Biochemist: The surface this nanobody covers is a patch of helix, strand and loop on an SCP2 domain-containing protein from Verrucomicrobiota.

The target is: MNALETLIAEAATRRLGGAGRVTALTLGTEDVDVTVELDGQPAPVSFRAEGLRWSVQGGDFRLTFAAARCSLPWLHALLQAWAEKTGRTVTFPDELRFLPLKLRLRRAD

The starting binder is: QVQLQESGGGLVQAGGSLRLSCTASGRTSLILEMGWFRQAPGKDREFVAAIKWRSGSTDNAGSVKGRFTISRDNAKNTVYLQMNSLKPEDTAVYYCAALARRGPGSTYTDEYWGQGTQVTVSS

Numbering runs sequentially along each chain, with no antibody scheme. What meets what?

Structural biologist: Every structure and binding effect here comes from computation, not measurement. The binder's F37, F47, A50 and W113 cover the target's helical L96, L99, P100 and L103. Binder E33 pairs with target K102, and CDR3 reaches target W54 and R107. Each round mutates the template, our best design so far.

Biochemist: True or false: R102D/T109W, in CDR3, strengthens predicted binding.

Structural biologist: False; it's essentially unchanged, so the template stays. Binder position 102 no longer puts a like charge near target R107, but the aspartate finds no steady partner. The tryptophan trades a backbone hydrogen bond to R107 for packing against target G59 and D94, in a different pose.

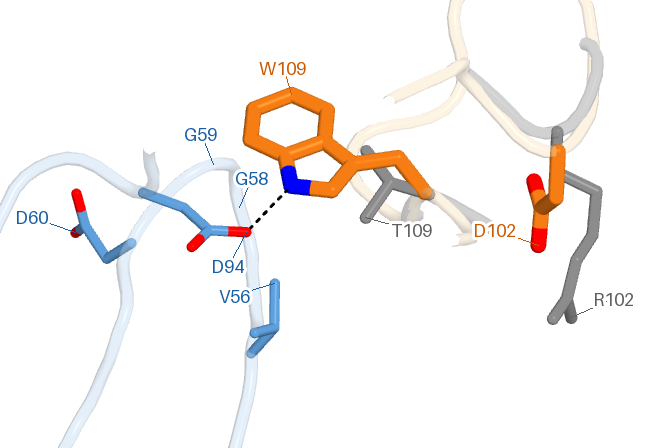
R102D/T109W near target V56, G59 and D94, with the old binder laid onto the new pose; old side chains are gray, new ones orange and target residues blue. Dashes in these pictures mark polar contacts in a single prediction; a bond that most other predictions lack is treated as absent in the text.

Biochemist: How is predicted binding affected by M34I/A97M?

Structural biologist: Negatively. Binder M34 in CDR1 and A97 in CDR3 only graze target L99 and L103, respectively. The variant has no reliable pose, so crowding by the longer methionine is just a guess.

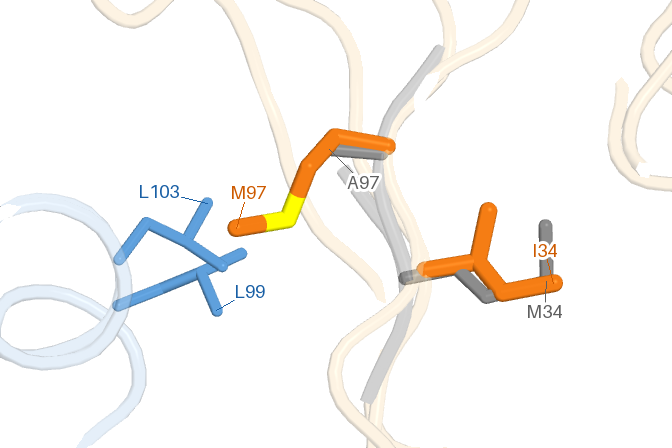
M34I/A97M laid onto the template's pose, beside target L99 and L103.

Biochemist: Would G35Q/R102M make the binder better?

Structural biologist: Probably not; the prediction looks worse, with no dependable placement. Methionine removes the binder's positive charge near target R107, but binder G35, in CDR1, lies close to target L99, where glutamine may not fit.

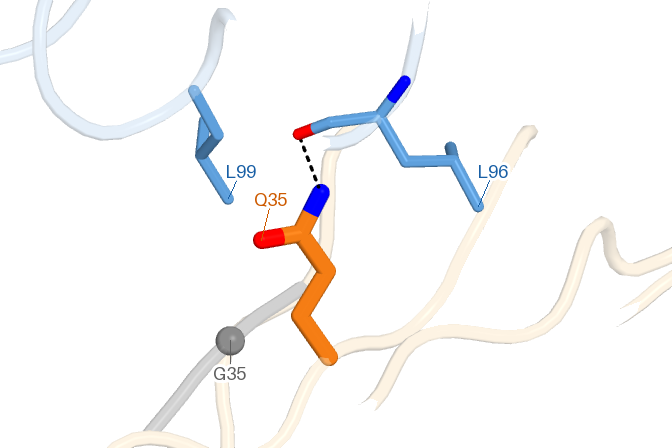
G35Q beside target L96 and L99.

Biochemist: Is the binder predicted to bind better with E33D/A50L?

Structural biologist: No, worse, and the pose is uncertain. Binder E33 in CDR1 forms a salt bridge with target K102, which a shorter aspartate might not reach. Binder A50 in CDR2 already rests against target L96, perhaps leaving no room for leucine.

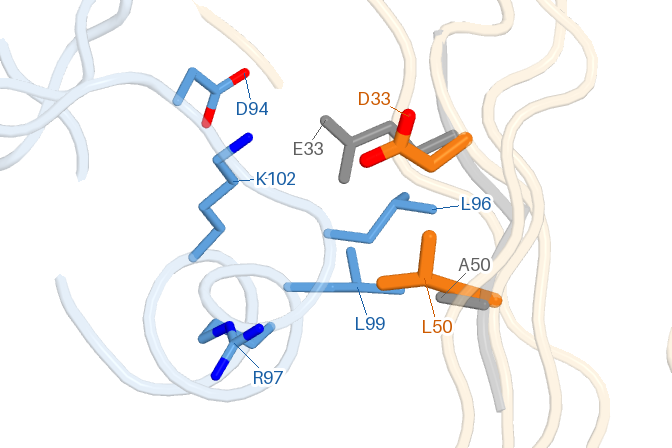
E33D/A50L laid onto the template's pose, near target D94, L96 and K102.

Biochemist: Does the T109L/E111N variant retain less predicted affinity than the template?

Structural biologist: No, it holds more and becomes the template. The binder's new L109 keeps the backbone hydrogen bond to target R107 and adds packing against W54 and R107. Binder N111 loses glutamate's salt bridge to R107 but still contacts target L103. I suspect the greasy leucine against the aromatic ring outweighs that loss.

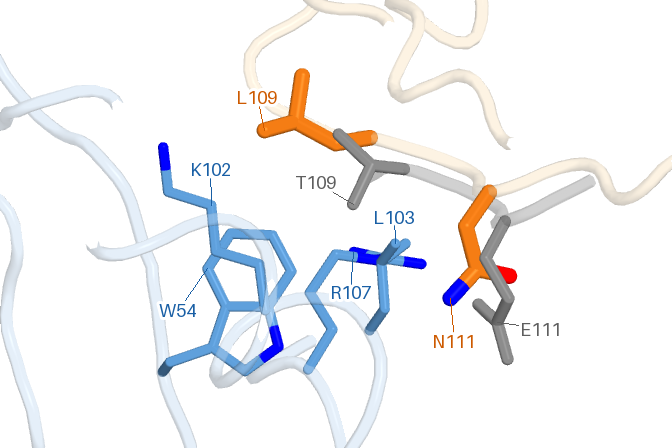
T109L/E111N among target W54, L103 and R107.

Biochemist: Tell me whether G35L/L109R/N111G affects binding.

Structural biologist: It seems to: predicted binding weakens sharply, and no credible pose emerges. Arginine puts a positive charge where leucine met target W54 and R107, glycine removes a side chain touching target L103, and leucine adds bulk near target L99. Any of these could hurt.

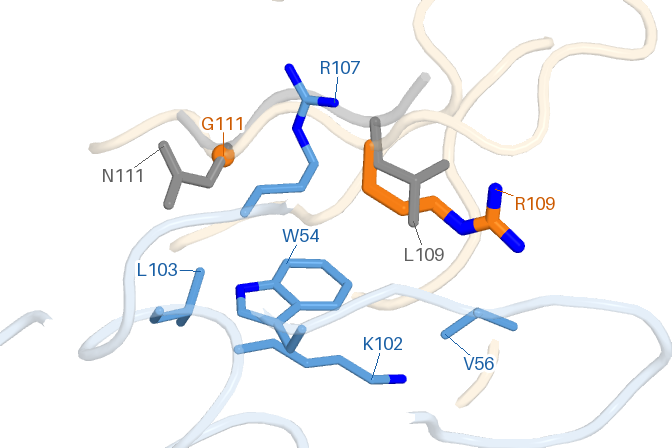
L109R/N111G laid onto the template's pose, near target W54, L103 and R107.

Biochemist: True or false: K52R/S57T, in CDR2, strengthens binding.

Structural biologist: True, predicted binding improves, and both mutations join the template. Binder K52 was lying against target L96, whereas arginine forms a salt bridge with target D94. Position 57 only brushes L96 either way. The charge pair is a plausible cause, though arginine isn't tested alone.

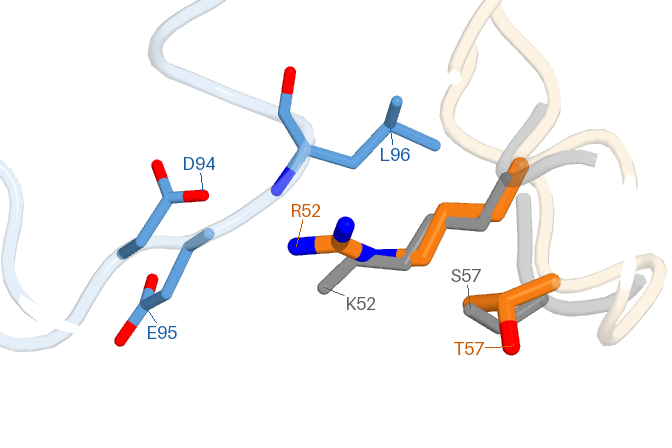
K52R/S57T beside target D94, E95 and L96.

Biochemist: How does L30S/L99I affect predicted binding?

Structural biologist: It doesn't, really, so neither is kept. Binder position 30, in CDR1, has no lasting contact either way. In CDR3, isoleucine keeps leucine's contacts with target W54, L99 and K102 and adds L103. Binder A97 also settles against L103, while binder E33 loses target L99, so the changes may cancel.

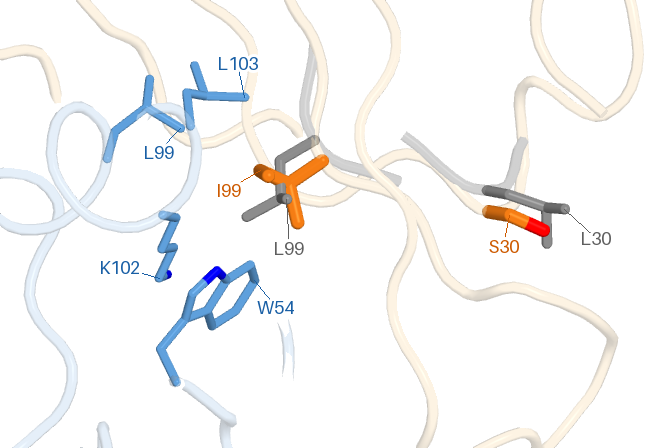
L30S/L99I, with target W54, L99, K102 and L103.

Biochemist: Would D59N/D110P make the binder better?

Structural biologist: Probably not; the modelled binding looks worse. Proline removes the salt bridge from binder D110, in CDR3, to target R107. CDR2 position 59 goes from packing against target L96 to skimming E95 and R97. The pose shifts, and binder E33 exchanges its bridge to target K102 for contacts with E95 and L96. Losing both bridges may explain the decline.

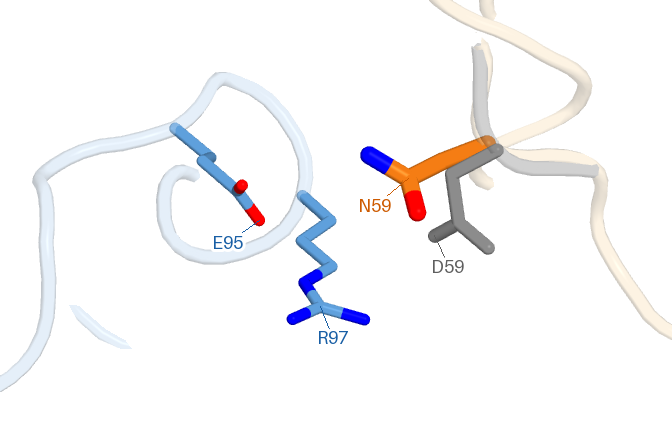
D59N near target E95 and R97, with the old binder laid onto the new pose.

Biochemist: Does the binder bind better with L99F/Y108G/D110K, all in CDR3?

Structural biologist: No, it's predicted to be far worse, without a trustworthy pose. Lysine replaces the acidic partner of target R107 with a like charge. Phenylalanine may crowd target W54 and K102, and glycine removes tyrosine's hydrogen bond and packing with target D109. I can't apportion the blame.

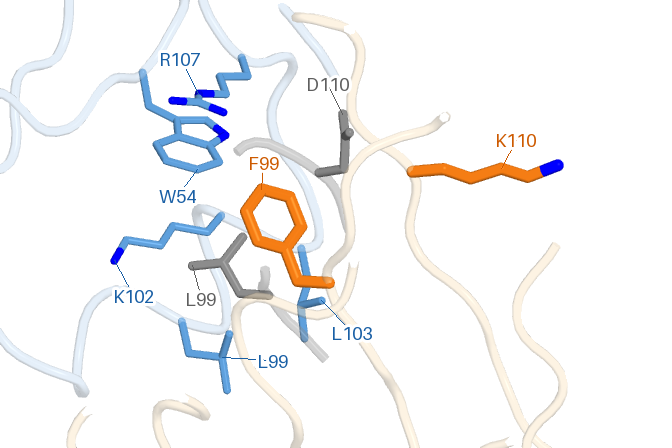
L99F/D110K near target W54, L99, K102, L103 and R107.

Biochemist: Does the L99I/G103S/N111P variant retain less affinity than the template?

Structural biologist: No, it's expected to hold more, and all three mutations carry forward. Binder I99 and A97 again gain target L103, and E33 again loses target L99. Binder position 103 still has no steady partner, and P111 sits more loosely against L103 than asparagine did. Isoleucine brought no gain alongside L30S, so the contacts don't explain this; proline or serine might help shape CDR3.

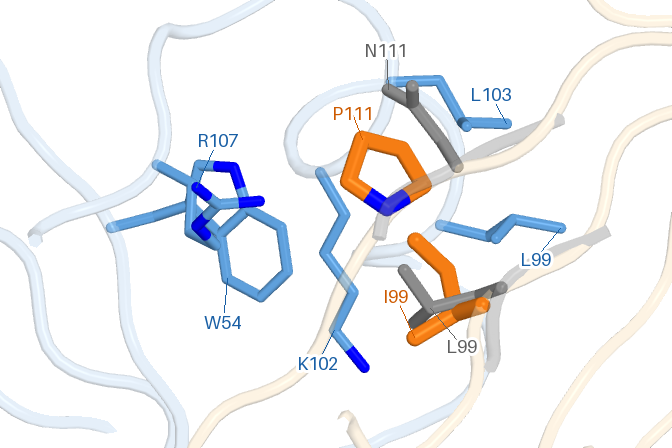
L99I/N111P beside target W54, L99, K102, L103 and R107.

Biochemist: Tell me whether R52D/L109Y affects binding.

Structural biologist: It seems to: predicted binding weakens. In this template, binder R52 only lightly touches target D94, E95 and L96. Aspartate keeps just the L96 contact and may be repelled by the two acids. Tyrosine meets target W54 and V56 just as leucine did, so its bulk adds no new partner.

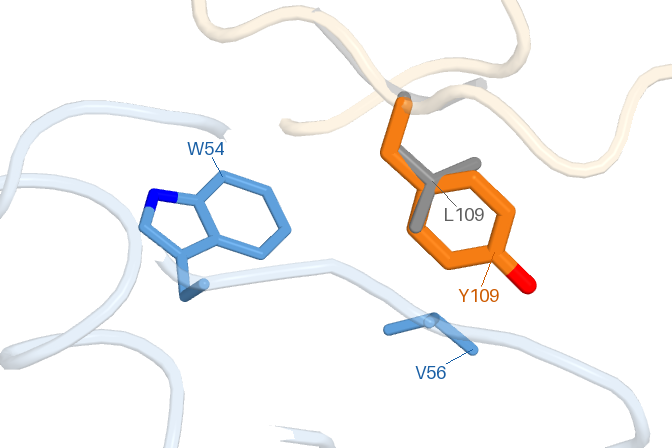
L109Y against target W54 and V56.

Biochemist: True or false: S55D/Y108A strengthens binding.

Structural biologist: True, the prediction improves, and this becomes the template. Binder position 55, in CDR2, has no consistent target contact before or after, and alanine gives up tyrosine's packing against target D109. The contacts don't account for the gain, but that tyrosine appears dispensable.

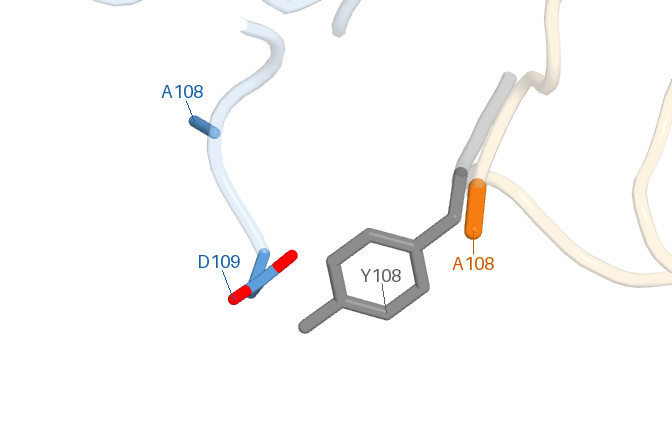
Y108A near target A108 and D109.

Biochemist: What do the reversions T57S/I99L/L109T do to predicted binding?

Structural biologist: They weaken it greatly. Threonine keeps the backbone hydrogen bond to target R107 but loses the packing on W54 and V56. Binder positions 99 and 97 both lose target L103, while position 57 still just grazes L96. Since the earlier swap at 99, with L30S, made little difference, I suspect position 109 most.

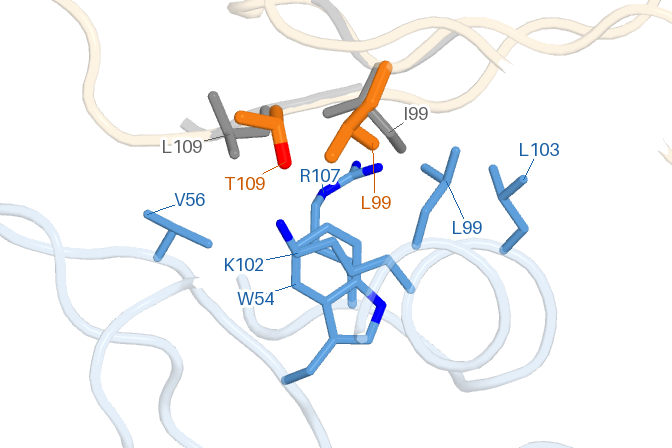
I99L/L109T among target W54, V56, L103 and R107.

Biochemist: Would R52I/A98L make the binder better?

Structural biologist: Probably not; the prediction looks far worse and gives no reliable pose. Binder R52 and A98 have only glancing contact with target L96 and L103, respectively. Isoleucine removes a positive charge near the acidic loop, and leucine may overfill the base of CDR3.

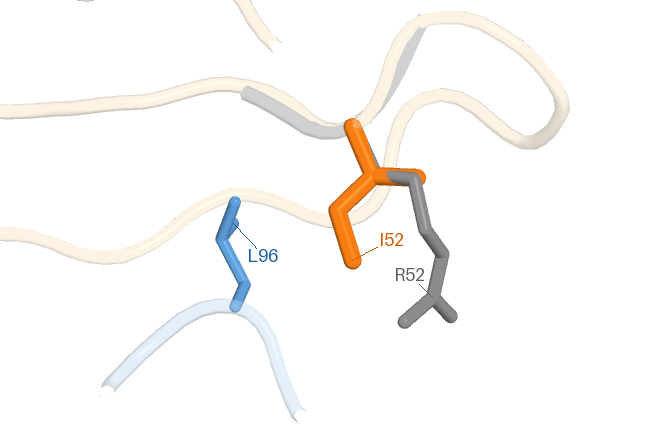
R52I laid onto the template's pose, beside target L96.

Biochemist: Does the binder bind better with G35D/A50L?

Structural biologist: No, predicted binding is much worse, and the placement is uncertain. Aspartate brings a charge toward hydrophobic target L99, and leucine again enlarges the alanine against target L96. Every variant enlarging binder position 35 or 50 fares worse, which suggests tight space, though each carries other mutations.

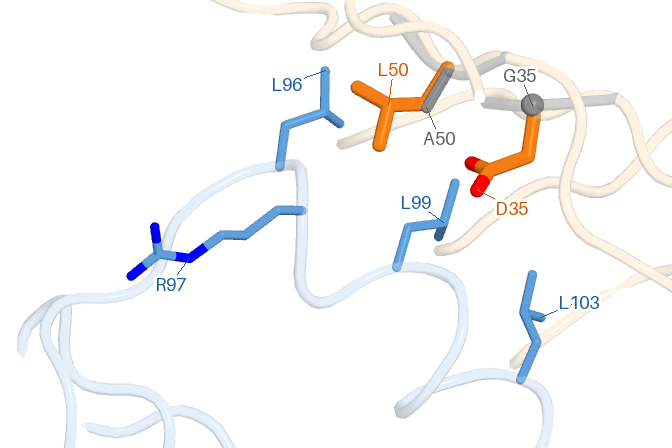
G35D/A50L laid onto the template's pose, near target L96, L99 and L103.

Biochemist: Which design comes out best overall?

Structural biologist: The template from round 13, carrying K52R/S55D/S57T/L99I/G103S/Y108A/T109L/E111P. It's predicted to bind far better than the start, with a confidently modelled interface.

Its sequence is: QVQLQESGGGLVQAGGSLRLSCTASGRTSLILEMGWFRQAPGKDREFVAAIRWRDGTTDNAGSVKGRFTISRDNAKNTVYLQMNSLKPEDTAVYYCAAIARRSPGSTALDPYWGQGTQVTVSS

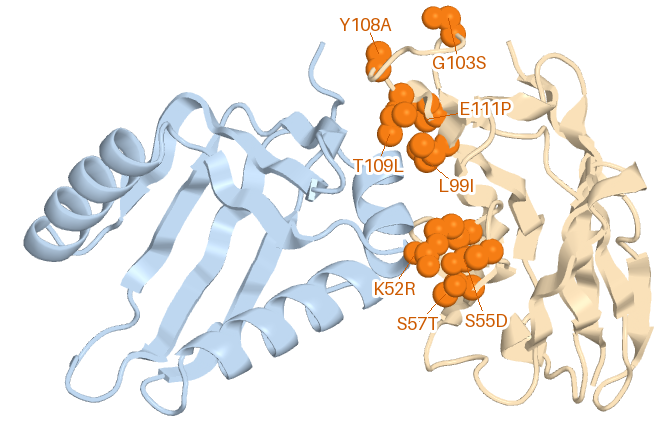
The whole final complex, with the target pale blue, the binder pale orange and side chains that differ from the start as orange spheres.

Biochemist: So what does this target want from a binder?

Structural biologist: The predictions favor hydrophobic cover for its helix and strand. Binder F37, F47, A97 and W113 cover target P100 and L103, while A50 and D59 meet L96. An aliphatic residue at binder 99 bridges target W54 and the helix, and leucine at 109 packs against W54 and V56 while hydrogen-bonding to R107 through its backbone.

Around that core, they favor acids at binder 33 and 110, paired with target K102 and R107. Arginine at 52 also seems to suit, though its bridge to D94 doesn't persist. They argue against enlarging binder G35, A50, A97 or A98, removing the acid at 110, or putting a polar or charged side chain at 109. Because mutations always come in groups, each of these preferences is an inference.